Scientist: The starting design is a 70-residue minibinder against ribonuclease H from an Omnitrophica bacterium.

The target sequence is: MMIEIFTDGASLGNPGFSGIGVLIYKNRKIIKEISLYIGETTNNFAEYMALIFSLQNLLALKEEGPFIIYMDSELVVNQVKGKYKVKNKSLYPLNILAKNLIALLGDIQIIHKKREENKLADSLAKRAANLKSPKLIFK

The starting binder is: MDELVKAVKLAVSQKDDDAIDVLIALMKVAKRAGNDVFVEILKKGMREGTDDPEYLKRIEKKLEKFYKEQ

Modelled complex:
Amino acid sequence: MMIEIFTDGASLGNPGFSGIGVLIYKNRKIIKEISLYIGETTNNFAEYMALIFSLQNLLALKEEGPFIIYMDSELVVNQVKGKYKVKNKSLYPLNILAKNLIALLGDIQIIHKKREENKLADSLAKRAANLKSPKLIFK
Amino acid sequence: MDELVKAVKLAVSQKDDDAIDVLIALMKVAKRAGNDVFVEILKKGMREGTDDPEYLKRIEKKLEKFYKEQ
């Protein structure tokens, strides 16, 4: 009875062509997979975009928790938890939006995972950045 | 839906110059993904998140450009 997301944002430079990867699991089965080009961005911008799309997708499911989002960005995870200050002004609107979406979900954890534990989401993000086109596998 | 719009309103309430461009970028990505519901939520939150007429003018200018380019 758990919904889990693995998500990643990737940029082919900093800044560079960027994509997001999102994998949504319900009871350990994939129910949605997103590989989406997001334009030219920085690495951290892409990671925030991945988080925001994950949060919006959870809200759209209209299910109650518990929810878990796994990310391999220590910076983003700690910024949305309030442990790190957001000094980069270009990230500030994304941080505010993410924190408010988290509050709306209620029973949610945002957990840092090492890159090797997030490889499929990373692959989806990099594929989108390389192809420069949206690709939705499940909706 | 009202709560999602509220979250977007808070993102623009600081009248940050970058907030408009960031949220427009998010709208473009949402549109590319076919997420028209999220596009509408972002648009509504941007328009309703500030009472500053000069900031609203900048928001409306960016929204007009977004729709012209679609």
């Amino acid at each position: 009875m758990m919904i889990e997301i693995f998500t990643d944002g990737a940029s082919l430079g900093n800044p560079g062509f960027s994509g997001i990867g999102v994998l949504i699991y319900k009871n350990r089965k994939i129910i949605k997979e997103i590989s989406l080009y997001i334009g030219e961005t920085t690495n951290n911008f892409a990671e925030y975009m991945a988080l925001i799309f994950s949060l919006q997708n959870l809200l759209a499911l209209k299910e109650e928790g518990p929810f878990i989002i796994y990310m391999d960005s220590e910076l983003v995870v700690n910024q949305v938890k309030g442990k790190y200050k957001v000094k980069n002004k270009s990230l500030y609107p994304l941080n505010i939006l993410a924190k408010n979406l988290i509050a709306l979900l209620g029973d949610i954890q945002i957990i840092h995972k090492k890159r090797e534990e997030n490889k499929l989401a990373d692959s989806l993000a990099k594929r989108a950045a390389n192809l420069k086109s949206p690709k939705l596998i499940f909706k | 839906m009202d709560e999602l719009v509220k979250a977007v309103k808070l993102a623009v309430s600081q009248k940050d110059d970058d907030a408009i461009d960031v949220l427009i970028a998010l709208m473009k990505v949402a549109k590319r993904a076919g997420n028209d519901v999220f596009v509408e939520i972002l648009k509504k939150g941007m328009r309703e998140g500030t009472d500053d007429p000069e900031y609203l003018k900048r928001i409306e200018k960016k929204l007009e450009k977004f729709y012209k380019e679609q």

How does it sit?

Colleague: Its second helix lies across a largely hydrophobic surface, with binder V22, L26 and V29 covering target residues that include F45, M49, I52 and F53. The first helix meets target L59, N100 and L104, while binder N35 and R32 form hydrogen bonds to target Q56 and the backbone of target Y37. All the structures and binding effects we discuss are computed, not measured.

Scientist: What happens with F38→S in the binder's third helix?

Colleague: That design is far inferior to the start by the score. Binder F38 rests against target I52 and Q56, and with serine the complex has no reliable predicted arrangement. A small polar group probably cannot replace the ring's hydrophobic surface, so phenylalanine stays.

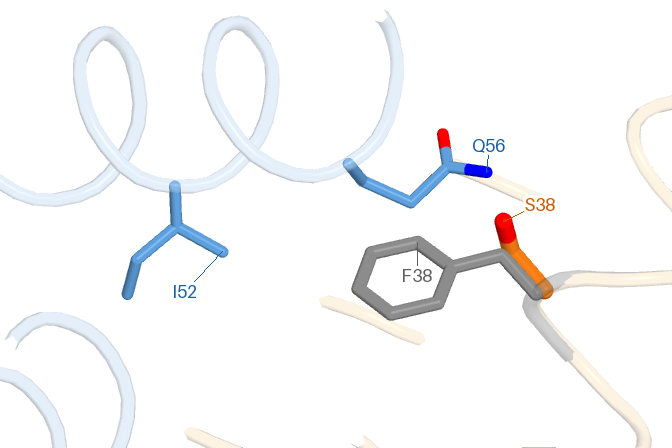
Binder F38→S, overlaid on the earlier design's pose beside target I52 and Q56, with the old side chain gray, the new one orange and target residues blue. These views use one predicted model apiece and draw its polar contacts as dashes; some don't hold up in repeat predictions, and the text doesn't count them.

Scientist: And G49→A, in the same helix?

Colleague: By the score it is far superior, and it becomes the best design so far. Neither residue keeps a steady hold on the target. Elsewhere, binder A11 gains contact with target I96, and binder L10 loses its packing on target N100. Alanine favors a helix more than glycine does, so it may steady the binder's fold, though the contacts alone don't explain the gain.

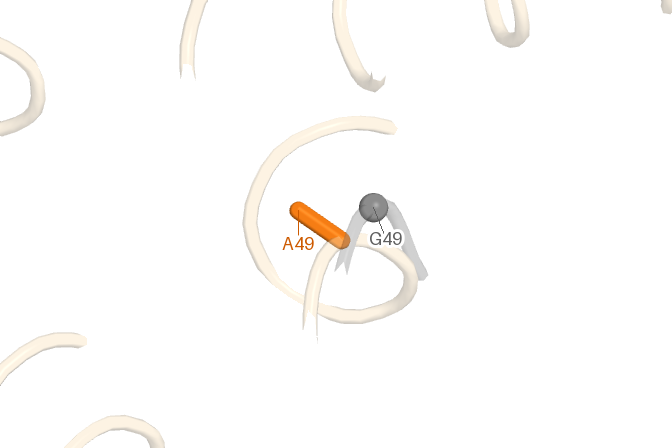
Binder G49→A, with no target residue near enough to draw.

Scientist: With A49 in place, what does R58→K do?

Colleague: The score is about level with the best design so far. This position in the fourth helix makes no lasting target contact with either side chain, and both carry a positive charge. R58 is kept.

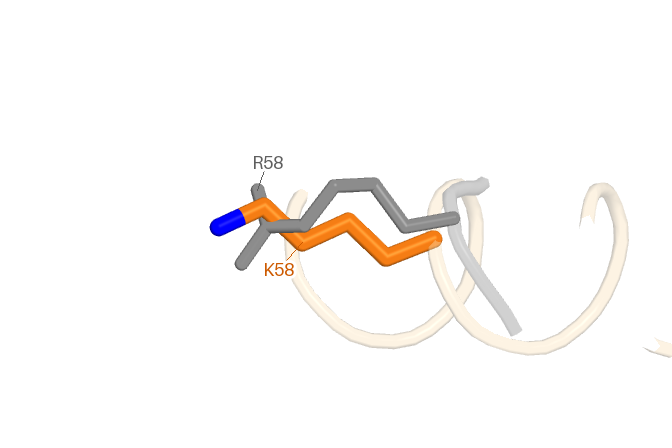
Binder R58→K, with no target residue in drawing range.

Scientist: What about E3→Q, near the start of the first helix?

Colleague: Again the score is essentially unchanged. Glutamate and glutamine both lie against target L104, which suggests that this contact doesn't depend on the charge. The change is not carried forward.

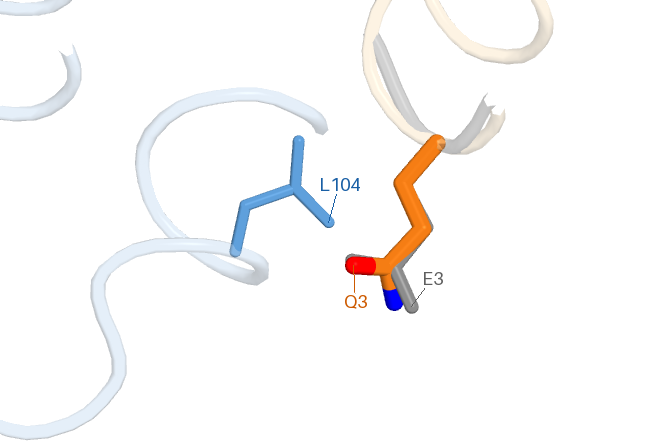
Binder E3→Q beside target L104.

Scientist: How does L26→F fare, in the middle of the second helix?

Colleague: It is far inferior by the score. Leucine fits against target M49, I52 and F53. Phenylalanine keeps these and reaches target L97, but binder A30 and F38 both lose target F53, while binder A33 picks it up. The ring seems to disturb the surrounding fit despite touching more residues, and L26 remains.

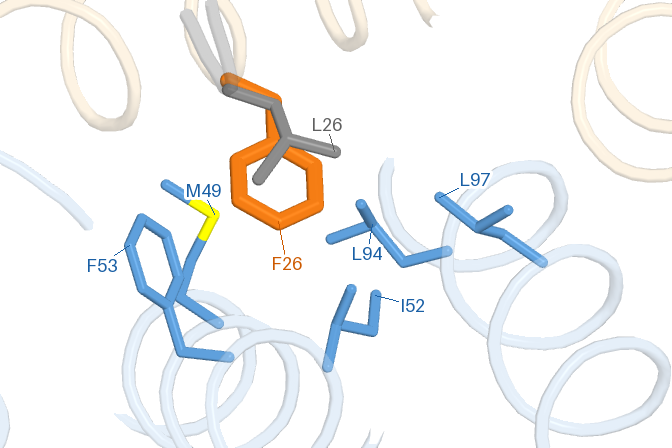
Binder L26→F among target M49, I52, F53, L94 and L97.

Scientist: One turn along, what comes of V29→Y?

Colleague: A far inferior design by the score, so valine stays. It touches target L36, I38, M49 and F53. Tyrosine gives up L36 and adds a hydrogen bond to the backbone of target I38. Meanwhile binder A30 and F38 lose target F53, and binder R32 loses target L36. I infer that the new bond cannot make up for the ring's bulk.

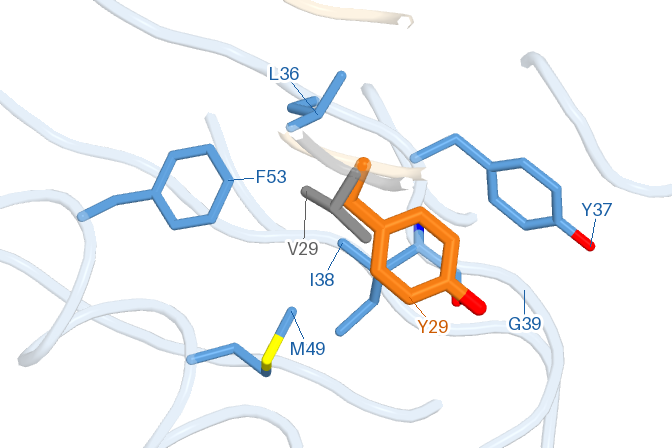
Binder V29→Y with target L36, I38, M49 and F53 among the surrounding residues.

Scientist: And A19→I, earlier in that helix?

Colleague: That too is far inferior by the score, and is dropped. Both side chains sit on target P93, so the contacts offer no clear explanation. Isoleucine may be too large for a close approach to the proline, or its branched shape may suit the helix less well.

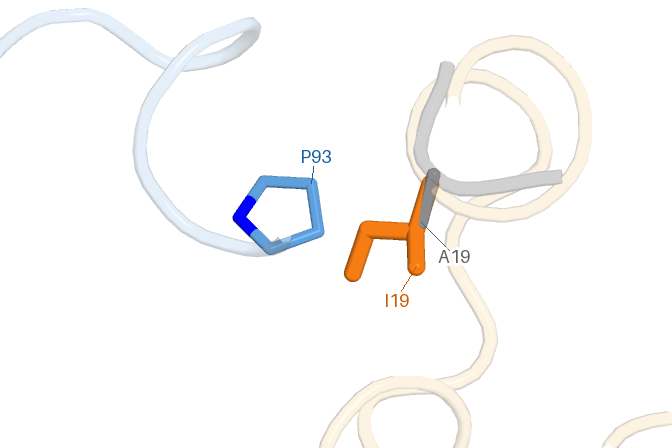
Binder A19→I next to target P93.

Scientist: What does V22→F do?

Colleague: By the score, it is far inferior to the best design so far. Valine nestles among target F45, S90, P93 and L94. Phenylalanine keeps the first three but loses L94, and a backbone hydrogen bond appears between binder A7 and target N100. The ring probably cannot settle as deeply as valine, which is retained.

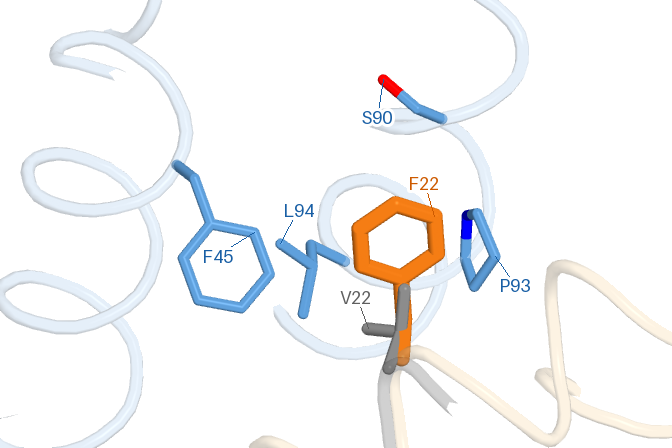
Binder V22→F amid target F45, S90, P93 and L94.

Scientist: Back in the first helix, how does A11→S compare?

Colleague: The two are about even by the score. Alanine touches target I96 and L97, and serine holds both while adding target P93. Serine is nearly as small, which may be why its hydroxyl is tolerated beside these hydrophobic residues. A11 stays.

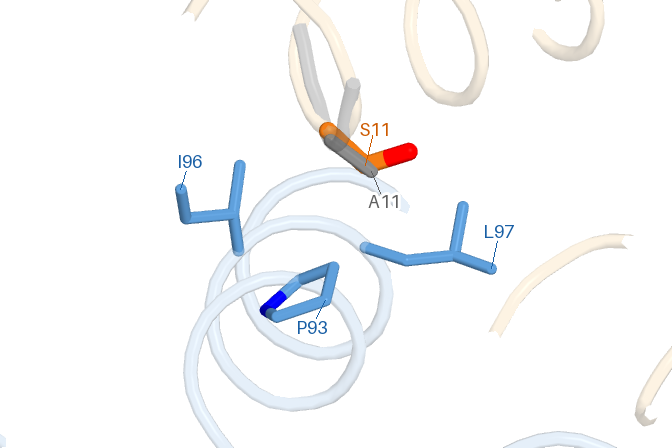
Binder A11→S near target P93, I96 and L97.

Scientist: And A7→E?

Colleague: The result is far inferior by the score. Alanine lies against target N100, and glutamate adds a hydrogen bond to it. However, binder A11 loses target I96, and binder R32 loses target L36. A long, charged side chain may be hard to accommodate where the helices approach each other, so alanine is kept.

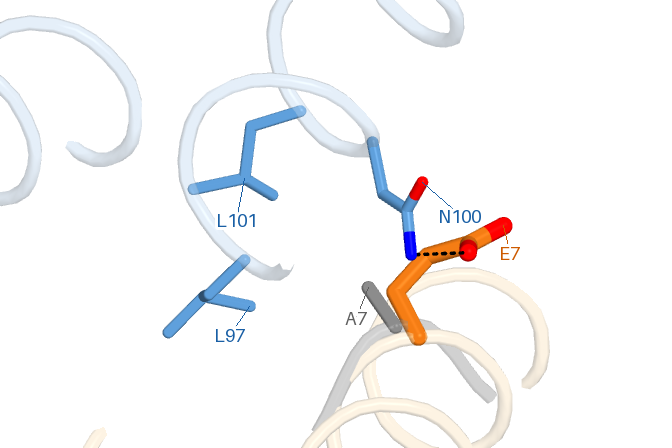
Binder A7→E facing target L97, N100 and L101.

Scientist: What about A30→E, in the second helix?

Colleague: It is also far inferior by the score, and is set aside. Either residue contacts target F53. With glutamate, binder A33 reaches that ring, but binder L26 loses it, and binder F38 loses both it and target I52. A carboxylate is costly to shield from water, and its charge and size probably upset this hydrophobic cluster.

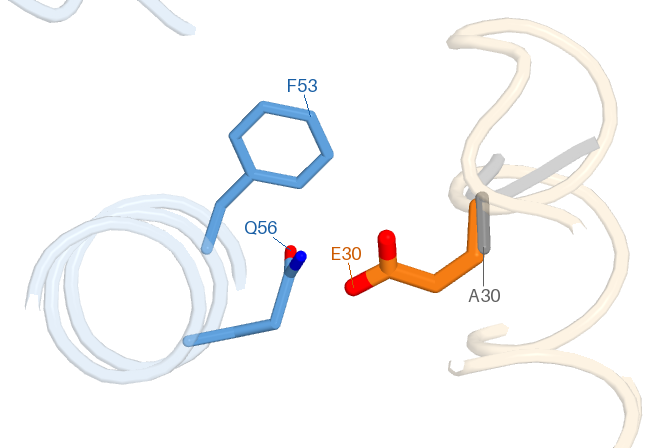
Binder A30→E beside target F53 and Q56.

Scientist: Returning to binder position 29, how does V29→A do?

Colleague: This one is superior by the score and is now the best design so far. Alanine keeps target I38 and F53 but lets go of L36 and M49. Binder R32 also loses target L36 and its hydrogen bond to the backbone of target Y37, and binder F38 loses target F53. Those losses don't explain the improvement. Taken with the tyrosine result, it suggests that space is tight and a smaller residue lets the helix sit more comfortably.

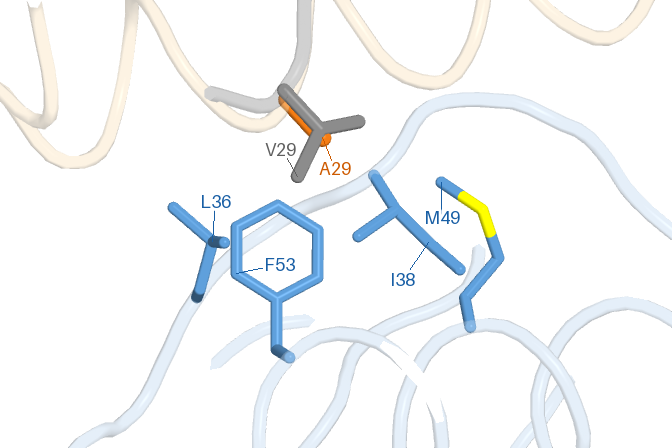
Binder V29→A among target L36, I38, M49 and F53.

Scientist: On top of A49 and A29, what does D16→T do in the loop before the second helix?

Colleague: The score marks it as superior, so it takes over as the best design so far. Aspartate forms a salt bridge with target K89, whereas threonine has no persistent target contact. Elsewhere, binder L26 gains target L94 and binder F38 regains target F53. An exposed salt bridge often contributes little because water competes for both charges, and the altered loop may allow better hydrophobic packing.

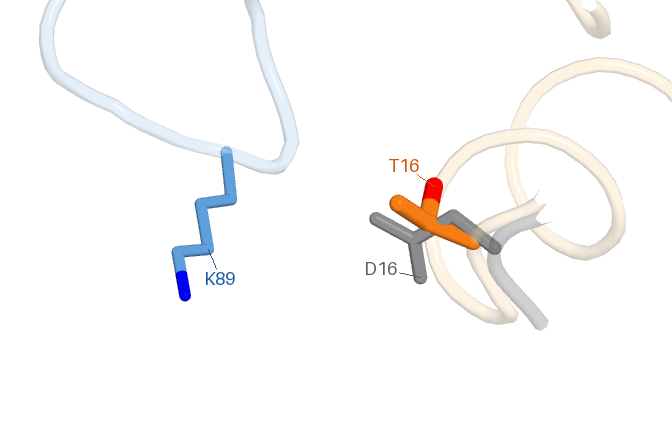
Binder D16→T near target K89.

Scientist: What happens with A29→F in that design?

Colleague: It is far inferior by the score, so A29 stays. Phenylalanine adds target M49 to alanine's contacts with I38 and F53. But three other pairs separate: binder A25 from target F45, binder L26 from target L94, and binder R32 from target Y37. As with tyrosine, a large ring appears to wedge the helix out of place.

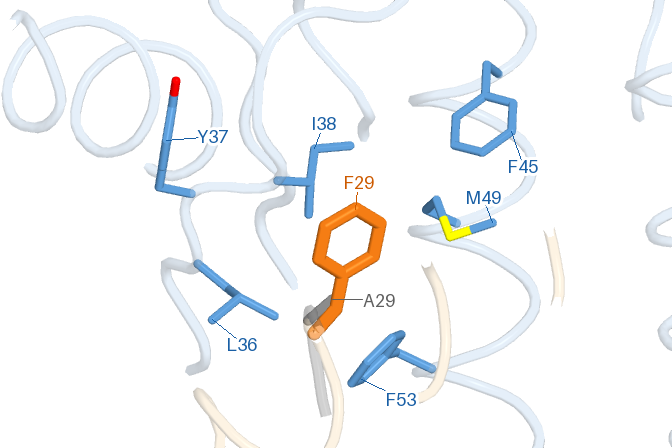
Binder A29→F with target I38, M49 and F53 among its neighbors.

Scientist: And E3→G?

Colleague: The score hardly differs. Glutamate leans on target L104, while glycine only grazes it. Along with the glutamine result, this suggests that the side chain contributes little here. E3 is left in place.

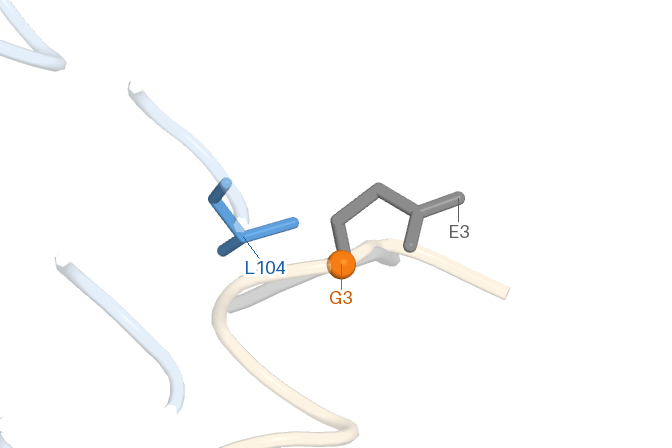
Binder E3→G next to target L104.

Scientist: How about D18→E, early in the second helix?

Colleague: It roughly ties the best design so far by the score. Both acidic residues touch target K89, and glutamate's extra length brings no new partner. The design keeps D18.

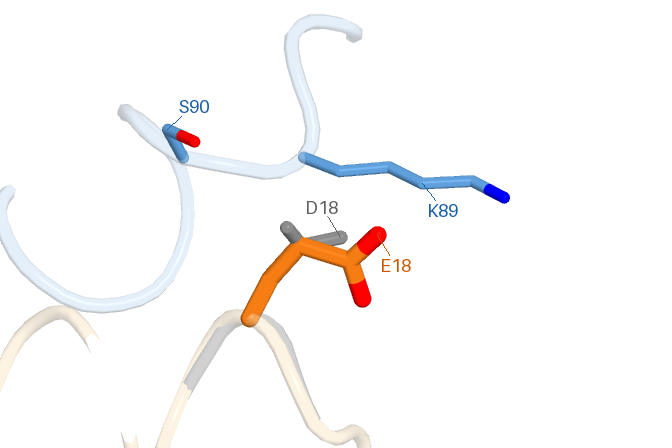
Binder D18→E beside target K89 and S90.

Scientist: What does K6→Q do in the first helix?

Colleague: By the score, there is no real difference. Neither lysine nor glutamine consistently reaches the target, so the lost charge seems to matter little. K6 remains.

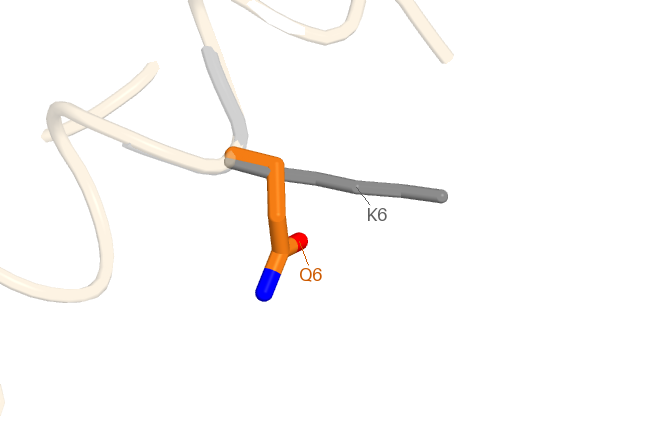
Binder K6→Q, with no target residue close enough to show.

Scientist: And L10→Y?

Colleague: That design is comparable by the score and is not adopted. Leucine only brushes target I96 and N100, while tyrosine rests on N100. There seems to be room for a ring at this edge of the interface, but no evident benefit.

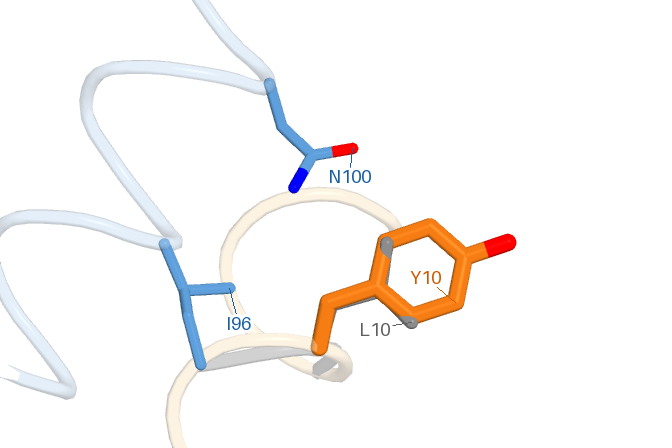
Binder L10→Y near target I96 and N100.

Scientist: Which design is best overall?

Colleague: The one carrying G49→A, V29→A and D16→T. It is far superior to the start by the score, and its interface is predicted with confidence, though whether it really binds is unknown.

Its sequence is: MDELVKAVKLAVSQKTDDAIDVLIALMKAAKRAGNDVFVEILKKGMREATDDPEYLKRIEKKLEKFYKEQ

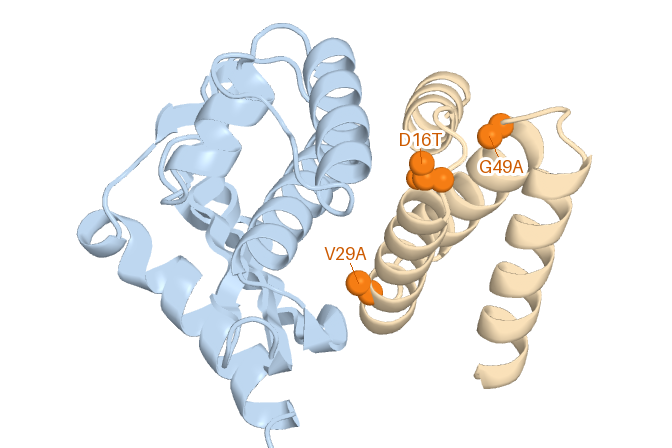
The whole final complex, with the target pale blue, the binder pale orange and the side chains that differ from the start as orange spheres.

Scientist: So what does this target want from a binder?

Colleague: The predictions favor a closely fitted helix over the hydrophobic patch around target F45, M49, I52, F53, P93 and L94. Binder V22 and L26 carry its center with medium-sized aliphatic side chains, and binder F38 supplies a ring against target I52, F53 and Q56. Around them, alanine is favored at binder positions 7, 19, 29 and 30, and either alanine or serine suits position 11.

At the rim, the final model has hydrogen bonds from binder N35 to target Q56 and from binder R32 to the backbone of target Y37, although R32 also lies near the like charge of target K132. No change tests either binder residue directly. The predictions prefer alanine to glycine at binder position 49 and threonine to aspartate at 16, and they tolerate the changes tried at 3, 6, 10, 18 and 58.

They argue against aromatic rings at binder positions 22, 26 and 29, isoleucine at 19, glutamate at 7 or 30, and serine at 38. On this surface, an extra contact or hydrogen bond is not expected to strengthen binding if it costs the fit of the neighboring residues.